Nanobody designs against a bacterial methylated-DNA--protein-cysteine methyltransferase

Target sequence: MTTMQHATPNRFDEEVYDIVRQIPAGRVAAYGEIARLAGEPHYARRVGRAMACAPAGVPCHRVVASGGRLVPGWGAQRGLLEAEGVAFRANGCVDMTRHRWTDELYAASER

Starting nanobody, numbered sequentially along the chain: QVKLEESGGGLVQAGGSLRLSCAASGSTSSIFFMGWFRQAPGKEREFVADIMWFSRITYYADSVKGRFTIYRDNYKNTVYLQMNSLKPEDTAVYYCNANDFGDDTVYWGQGTQVTVSS

The predicted pose of the binder on its target:
Amino acid sequence: MTTMQHATPNRFDEEVYDIVRQIPAGRVAAYGEIARLAGEPHYARRVGRAMACAPAGVPCHRVVASGGRLVPGWGAQRGLLEAEGVAFRANGCVDMTRHRWTDELYAASER
Amino acid sequence: QVKLEESGGGLVQAGGSLRLSCAASGSTSSIFFMGWFRQAPGKEREFVADIMWFSRITYYADSVKGRFTIYRDNYKNTVYLQMNSLKPEDTAVYYCNANDFGDDTVYWGQGTQVTVSS
Repeated sequence: MTTMQHATPNRFDEEVYDIVRQIPAGRVAAYGEIARLAGEPHYARRVGRAMACAPAGVPCHRVVASGGRLVPGWGAQRGLLEAEGVAFRANGCVDMTRHRWTDELYAASER
Repeated sequence: QVKLEESGGGLVQAGGSLRLSCAASGSTSSIFFMGWFRQAPGKEREFVADIMWFSRITYYADSVKGRFTIYRDNYKNTVYLQMNSLKPEDTAVYYCNANDFGDDTVYWGQGTQVTVSS
């Protein structure tokens, strides 16, 4: 099935950037959640790739792994999140109970 | 696989300048960012600076802002750390790192020593 040859590579990336721009300061979202919101639930790795190529102004630091794990080796990410009031657990992961943005979206959509 | 090789370390007097280089080789097409950490004896490794690979947006630790500049070469897989107004507190082994999203792996160089004498 190759009908998706019409999709341009940049449409998914632009949708990802639009979604990430909507994450409020002090909140985070996981790669897989962003992929789902962009209509491609299996494309979490491509969301990560899109973040590496993001234009200025996209708050990539607000994107984390599903358990709140930061991008390994990206030293600035923690400080950027702390400046926005994000709390961390002892293991270095974001306190997702307090800061996961998409829980609010999912809870609303289930009503 | 990505290999990272640092160079440019050495002994310098306080107030002086030094430029570190980090050359990346291997499968570099999936690199997210490259950056620098440092570790002084008896201390934890600490973040210094990083640069997003494609957008070239940079971030710095507060302790080095205004003194250090990270940048990349458009034609080489190399990132530089220009260190100005060096202080004895900057003495450390400086490590280059990169994250390769293709295999979700952090790569580290072997480090280069920077010693700032008063």

Every structure and outcome described here is a computational prediction, and none has been measured.

What does p.Phe32Ala do in the binder's CDR1?

Prediction: The design ranks far higher and becomes the parent sequence. Phe32 lies against target Ala52 and Val71, whereas alanine reaches only Ala52. Removing the ring may let the loops settle, since binder Ser30 and Asp100 now meet target Arg49, and framework Phe37 meets target Gly73.

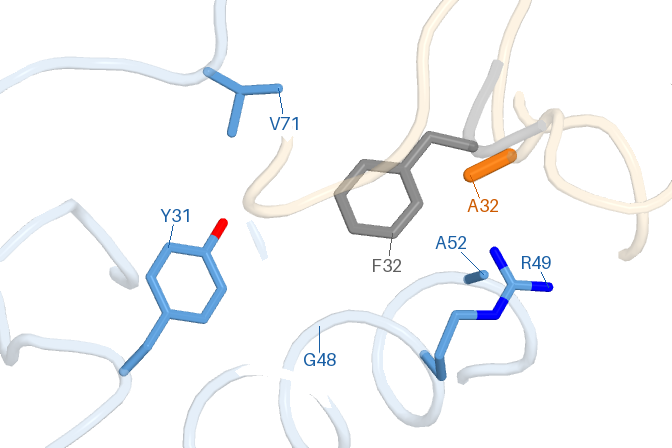
p.Phe32Ala near target Ala52 and Val71, with the old side chain gray, the new one orange and target residues blue. Only one of the repeated predictions is pictured each time, with dashes for its possible hydrogen bonds; some don't hold up in repeat predictions, and the text doesn't count them.

How do p.Phe33Tyr in CDR1 and p.Tyr59Met in CDR2 fare together?

Prediction: The pair ranks far worse, with no reliable binding arrangement. In the parent sequence, Phe33 rests on target Val71, Gly73 and Trp74, and Tyr59 on target Ala76 and Leu80. Either the added hydroxyl or the lost ring could be responsible.

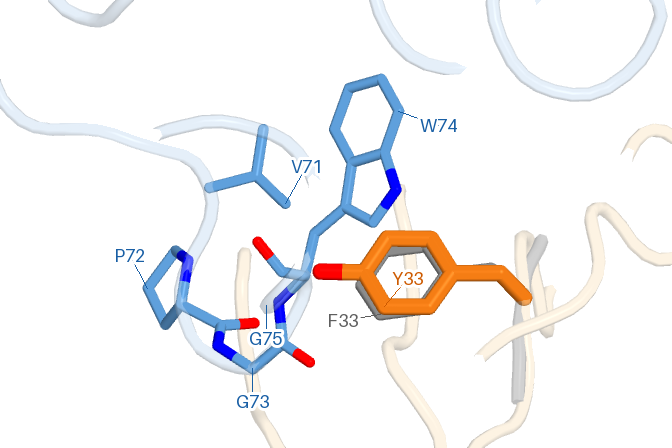
p.Phe33Tyr, overlaid on the parent pose, beside target Val71 to Gly75.

What follows from p.Asp50Tyr in CDR2 with p.Asn97Ile and p.Asp104Phe in CDR3?

Prediction: These changes are severely damaging and leave the binder's placement uncertain. Asp50 hydrogen-bonds to target Trp74 and the Ala76 backbone, Asn97 to the target Gly73 backbone, and Asp104 forms a salt bridge with target Arg69. Larger, more hydrophobic side chains probably cannot replace this polar network.

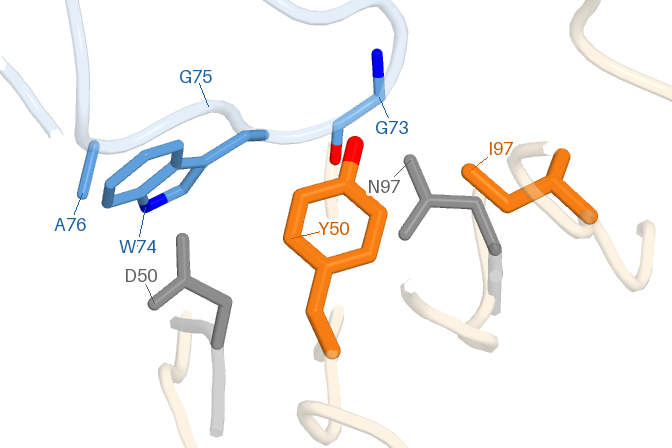
p.Asp50Tyr and p.Asn97Ile beside target Gly73 to Ala76.

What about p.Tyr59Glu, p.Asp104Phe and p.Val106Ile?

Prediction: The design underperforms heavily in silico and yields no dependable complex. Glutamate would bring charge to hydrophobic target Ala76 and Leu80, phenylalanine cannot form the salt bridge to target Arg69, and isoleucine adds bulk where CDR3's Val106 meets target Pro72 and Gly73. Their effects cannot be separated.

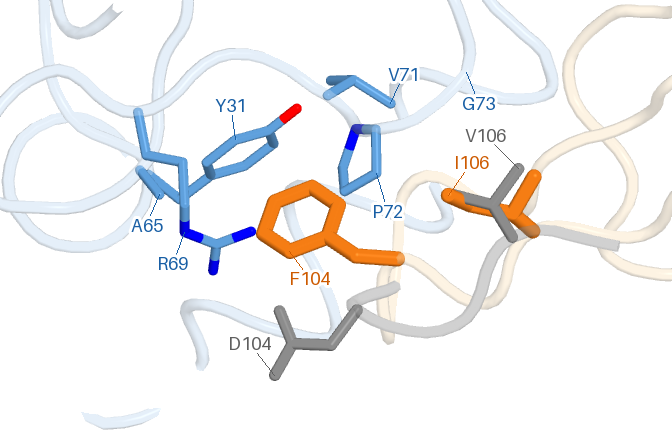
p.Asp104Phe and p.Val106Ile near target Arg69, Pro72 and Gly73.

How does the binder respond to p.Phe33Leu, p.Gly102Arg and p.Val106Pro?

Prediction: It ranks far lower, and its position is unresolved. Leucine removes the ring beside target Trp74. Gly102 in CDR3 only grazes target Tyr31 and Arg45, so an arginine there might meet like charge, while proline could distort the backbone next to target Pro72.

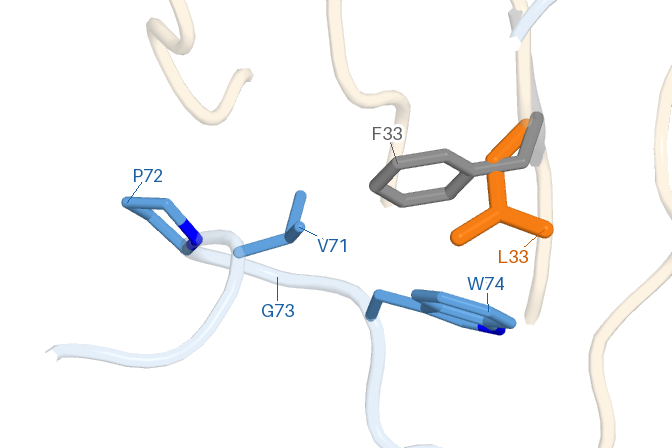
p.Phe33Leu, overlaid on the parent pose, near target Val71 to Trp74.

What happens with p.Phe33Thr and, in CDR3, p.Asp100Ser?

Prediction: The pair is advantageous and is carried forward. Thr33 keeps only the contact with target Trp74, and Ser100 gives up a salt bridge with target Arg49 to brush Val71. Binder Ser30 also loses its bond to Arg49, but Met52 gains target Cys60, and Asn99 reaches target Val71 while shifting its backbone partner from Pro72 to Gly73. Smaller side chains may permit a closer fit.

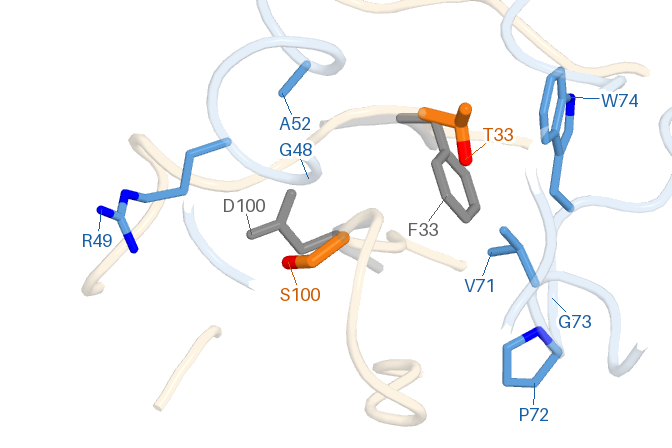
p.Phe33Thr and p.Asp100Ser near target Arg49, Val71 and Trp74.

What is the effect of p.Phe54Tyr in CDR2?

Prediction: The change is tolerated, with a similar rank, and the parent sequence stays. Tyrosine preserves the contact with target Cys53 and adds Ala54, so the hydroxyl appears to fit without offering a benefit.

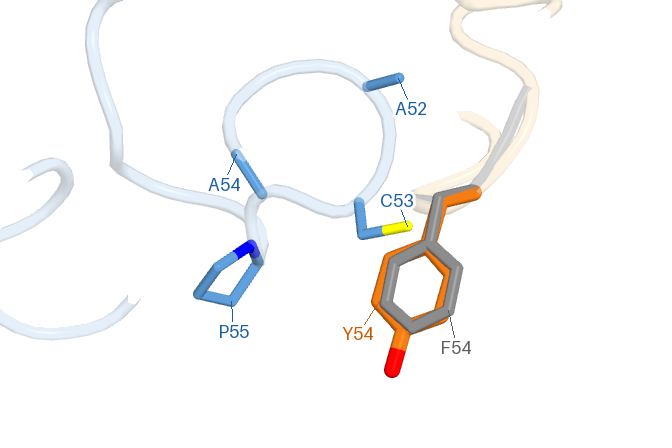
p.Phe54Tyr beside target Cys53 and Ala54.

How do p.Phe54Trp and p.Tyr59Trp compare with the parent sequence?

Prediction: The design ranks about level and is not adopted. Trp54 still meets target Cys53, while Trp59 adds target Trp74 to the existing Ala76 and Leu80 contacts. Both sites seem to have room for a larger ring.

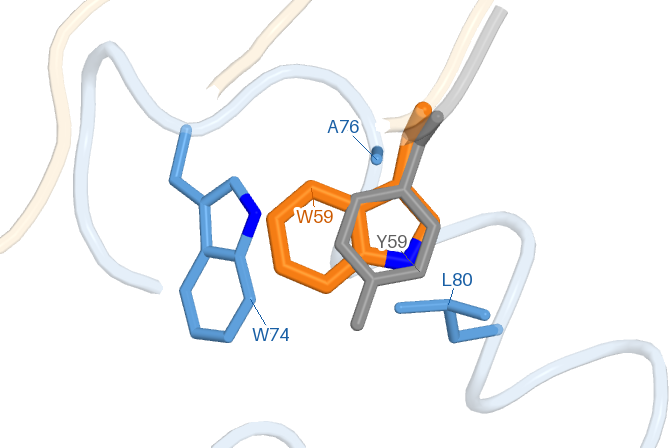
p.Tyr59Trp beside target Trp74, Ala76 and Leu80.

What does p.Phe101Thr do in CDR3?

Prediction: This single change is expected to destabilize the complex greatly, and no trustworthy arrangement emerges. Phe101 sits among target Tyr31, Gly48, Met51, Ala52, Cys60, Val71 and Trp74. Threonine is probably too small and polar to fill this largely hydrophobic pocket.

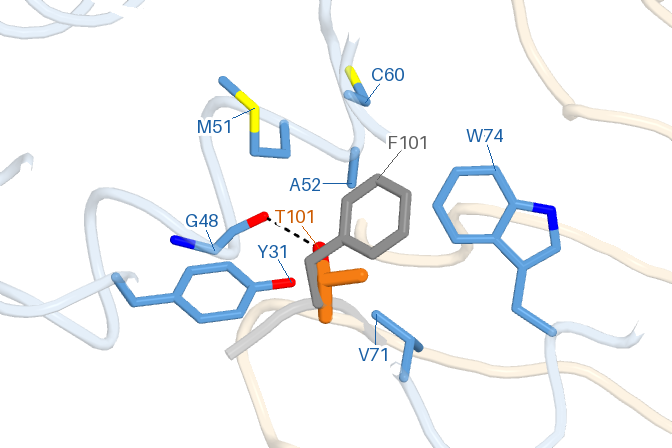
p.Phe101Thr among target Tyr31, Met51, Cys60, Val71 and Trp74.

What comes of pairing p.Phe54Ile with p.Ser55Ile?

Prediction: The design ranks far worse and cannot be placed with confidence. Phe54 meets target Cys53, and Ser55 meets target Ala56. Adjacent beta-branched side chains may strain CDR2 or crowd that surface.

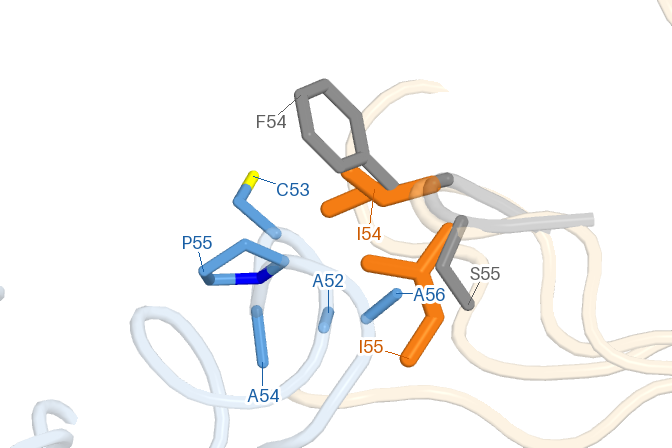
p.Phe54Ile and p.Ser55Ile, overlaid on the parent pose, near target Cys53 to Ala56.

How does p.Phe54Leu fare alongside p.Asp103Tyr in CDR3?

Prediction: The combination underperforms by a wide margin in silico. Leu54 retains target Cys53, and position 103 trades a faint contact with target Pro72 for one with Arg45. Binder Met52 loses target Cys60 and binder Ile57 loses target Ala56, hinting that CDR2 shifts, though the contacts do not fully explain the drop.

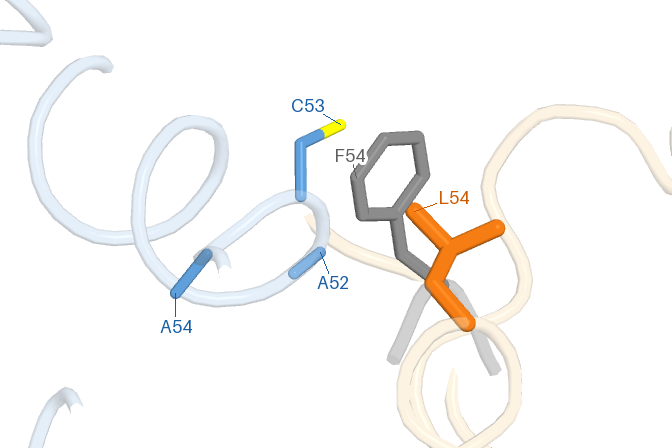
p.Phe54Leu beside target Ala52, Cys53 and Ala54.

What results from p.Ser30Asp, p.Ile57Val and p.Tyr59Trp?

Prediction: The design outperforms the parent sequence in silico and replaces it. Ser30 only skims target Ala52, whereas Asp30 lies against target Arg49, a plausible charge match. Val57 keeps target Ala56, Trp59 again adds target Trp74, and binder Asp103 gains a salt bridge with target Arg45. No single change can be credited.

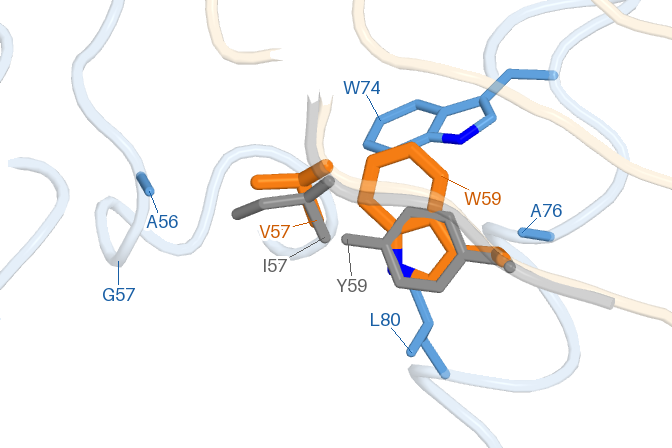
p.Tyr59Trp and p.Ile57Val near target Ala56, Trp74, Ala76 and Leu80.

Where do p.Phe54Tyr, p.Asn97Ser and p.Asp103Val leave the design?

Prediction: Its rank is essentially unchanged, so the parent sequence remains. Tyr54 keeps target Cys53 but lacks the contact Phe54 now makes with target His6. Ser97 preserves the hydrogen bond to the target Gly73 backbone. Val103 still touches target Arg45 without a salt bridge, suggesting that this charge pair is dispensable.

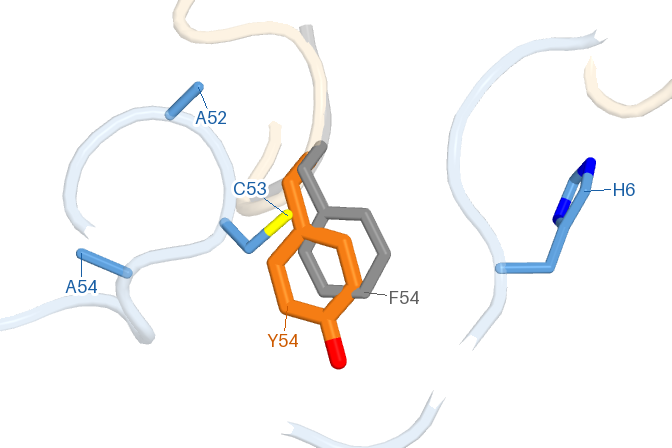
p.Phe54Tyr near target His6 and Cys53.

What about p.Phe54Ile combined with p.Asn97Leu?

Prediction: Together they are strongly damaging. Ile54 maintains contact with target His6 and Cys53, although binder Ser55 loses target Ala56. Leu97 touches target Gly73 but cannot hydrogen-bond to it through its side chain. That loss could matter, as could the missing ring at 54.

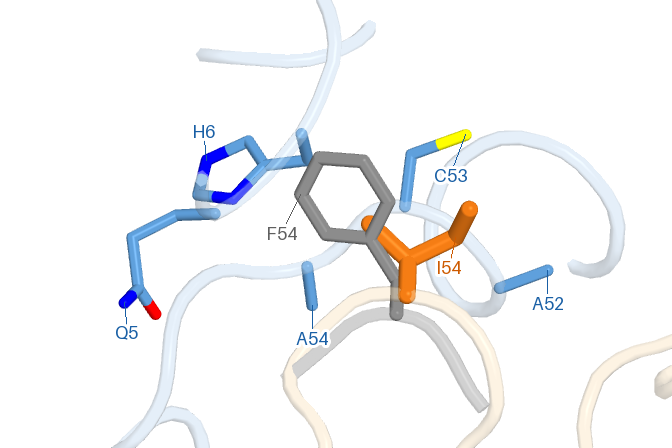
p.Phe54Ile near target Gln5, His6 and Cys53.

How does a design with p.Phe54Tyr, p.Trp59Tyr and p.Phe101Gly rank?

Prediction: It ranks far lower, without a credible binding arrangement. Tyrosine is accommodated at both 54 and 59 in earlier designs, so suspicion falls on Gly101, which would empty the pocket lined by target Tyr31, Met51 and Trp74.

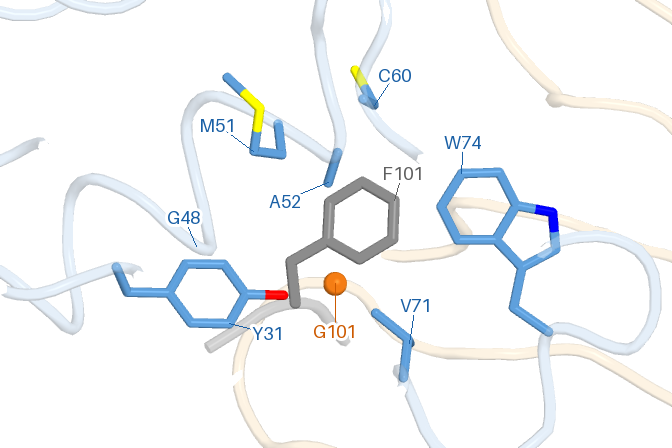
p.Phe101Gly among target Tyr31, Met51, Cys60, Val71 and Trp74.

What do p.Met52Ile and p.Ser55Tyr do in CDR2?

Prediction: They are modelled as sharply destabilizing, with the binder's location left in doubt. Flexible Met52 reaches target Cys60 and Trp74, which shorter, branched isoleucine may not manage. Tyrosine may also be too bulky where Ser55 meets target Ala56.

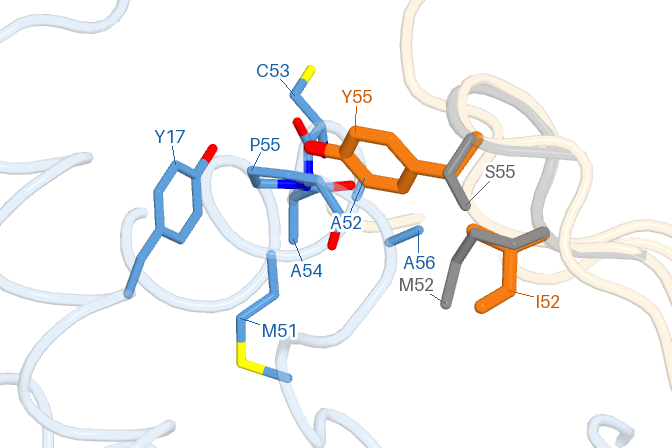
p.Ser55Tyr and p.Met52Ile, overlaid on the parent pose, near target Met51 to Ala56.

The best design carries p.Ser30Asp, p.Phe32Ala, p.Phe33Thr, p.Ile57Val, p.Tyr59Trp and p.Asp100Ser. It ranks far above the starting nanobody, and its interface is predicted with confidence.

Final sequence: QVKLEESGGGLVQAGGSLRLSCAASGSTSDIATMGWFRQAPGKEREFVADIMWFSRVTWYADSVKGRFTIYRDNYKNTVYLQMNSLKPEDTAVYYCNANSFGDDTVYWGQGTQVTVSS

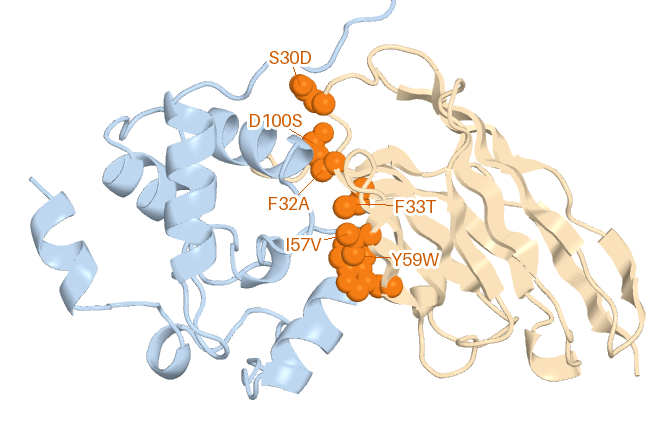
The final complex, with the target pale blue, the binder pale orange and side chains that differ from the start as orange spheres.

What does this target want from a binder?

The predictions favor a large hydrophobic anchor, Phe101, in the pocket around target Tyr31, Met51, Cys60 and Trp74, and a small side chain at binder position 32. These have the clearest support, from single changes. Small polar residues at 33 and 100 help as a pair.

Along the target's Pro72 to Ala76 stretch, the favored binders offer hydrogen bonds from Asp50, Asn99 and either asparagine or serine at 97, with hydrophobic cover from Phe37, Phe47, Met52, Val106 and an aromatic residue at 59. An aromatic ring also suits position 54, by target Cys53. Binder Asp30 and Asp104 complement target Arg49 and Arg69, although salt bridges from 100 and 103 appear optional.

The predictions argue against shrinking Phe101. More tentatively, because these changes occur only in combinations, they disfavor aliphatic residues at 54 or 97, bulk at 55 and replacing Asp50 or Asp104 with aromatic residues.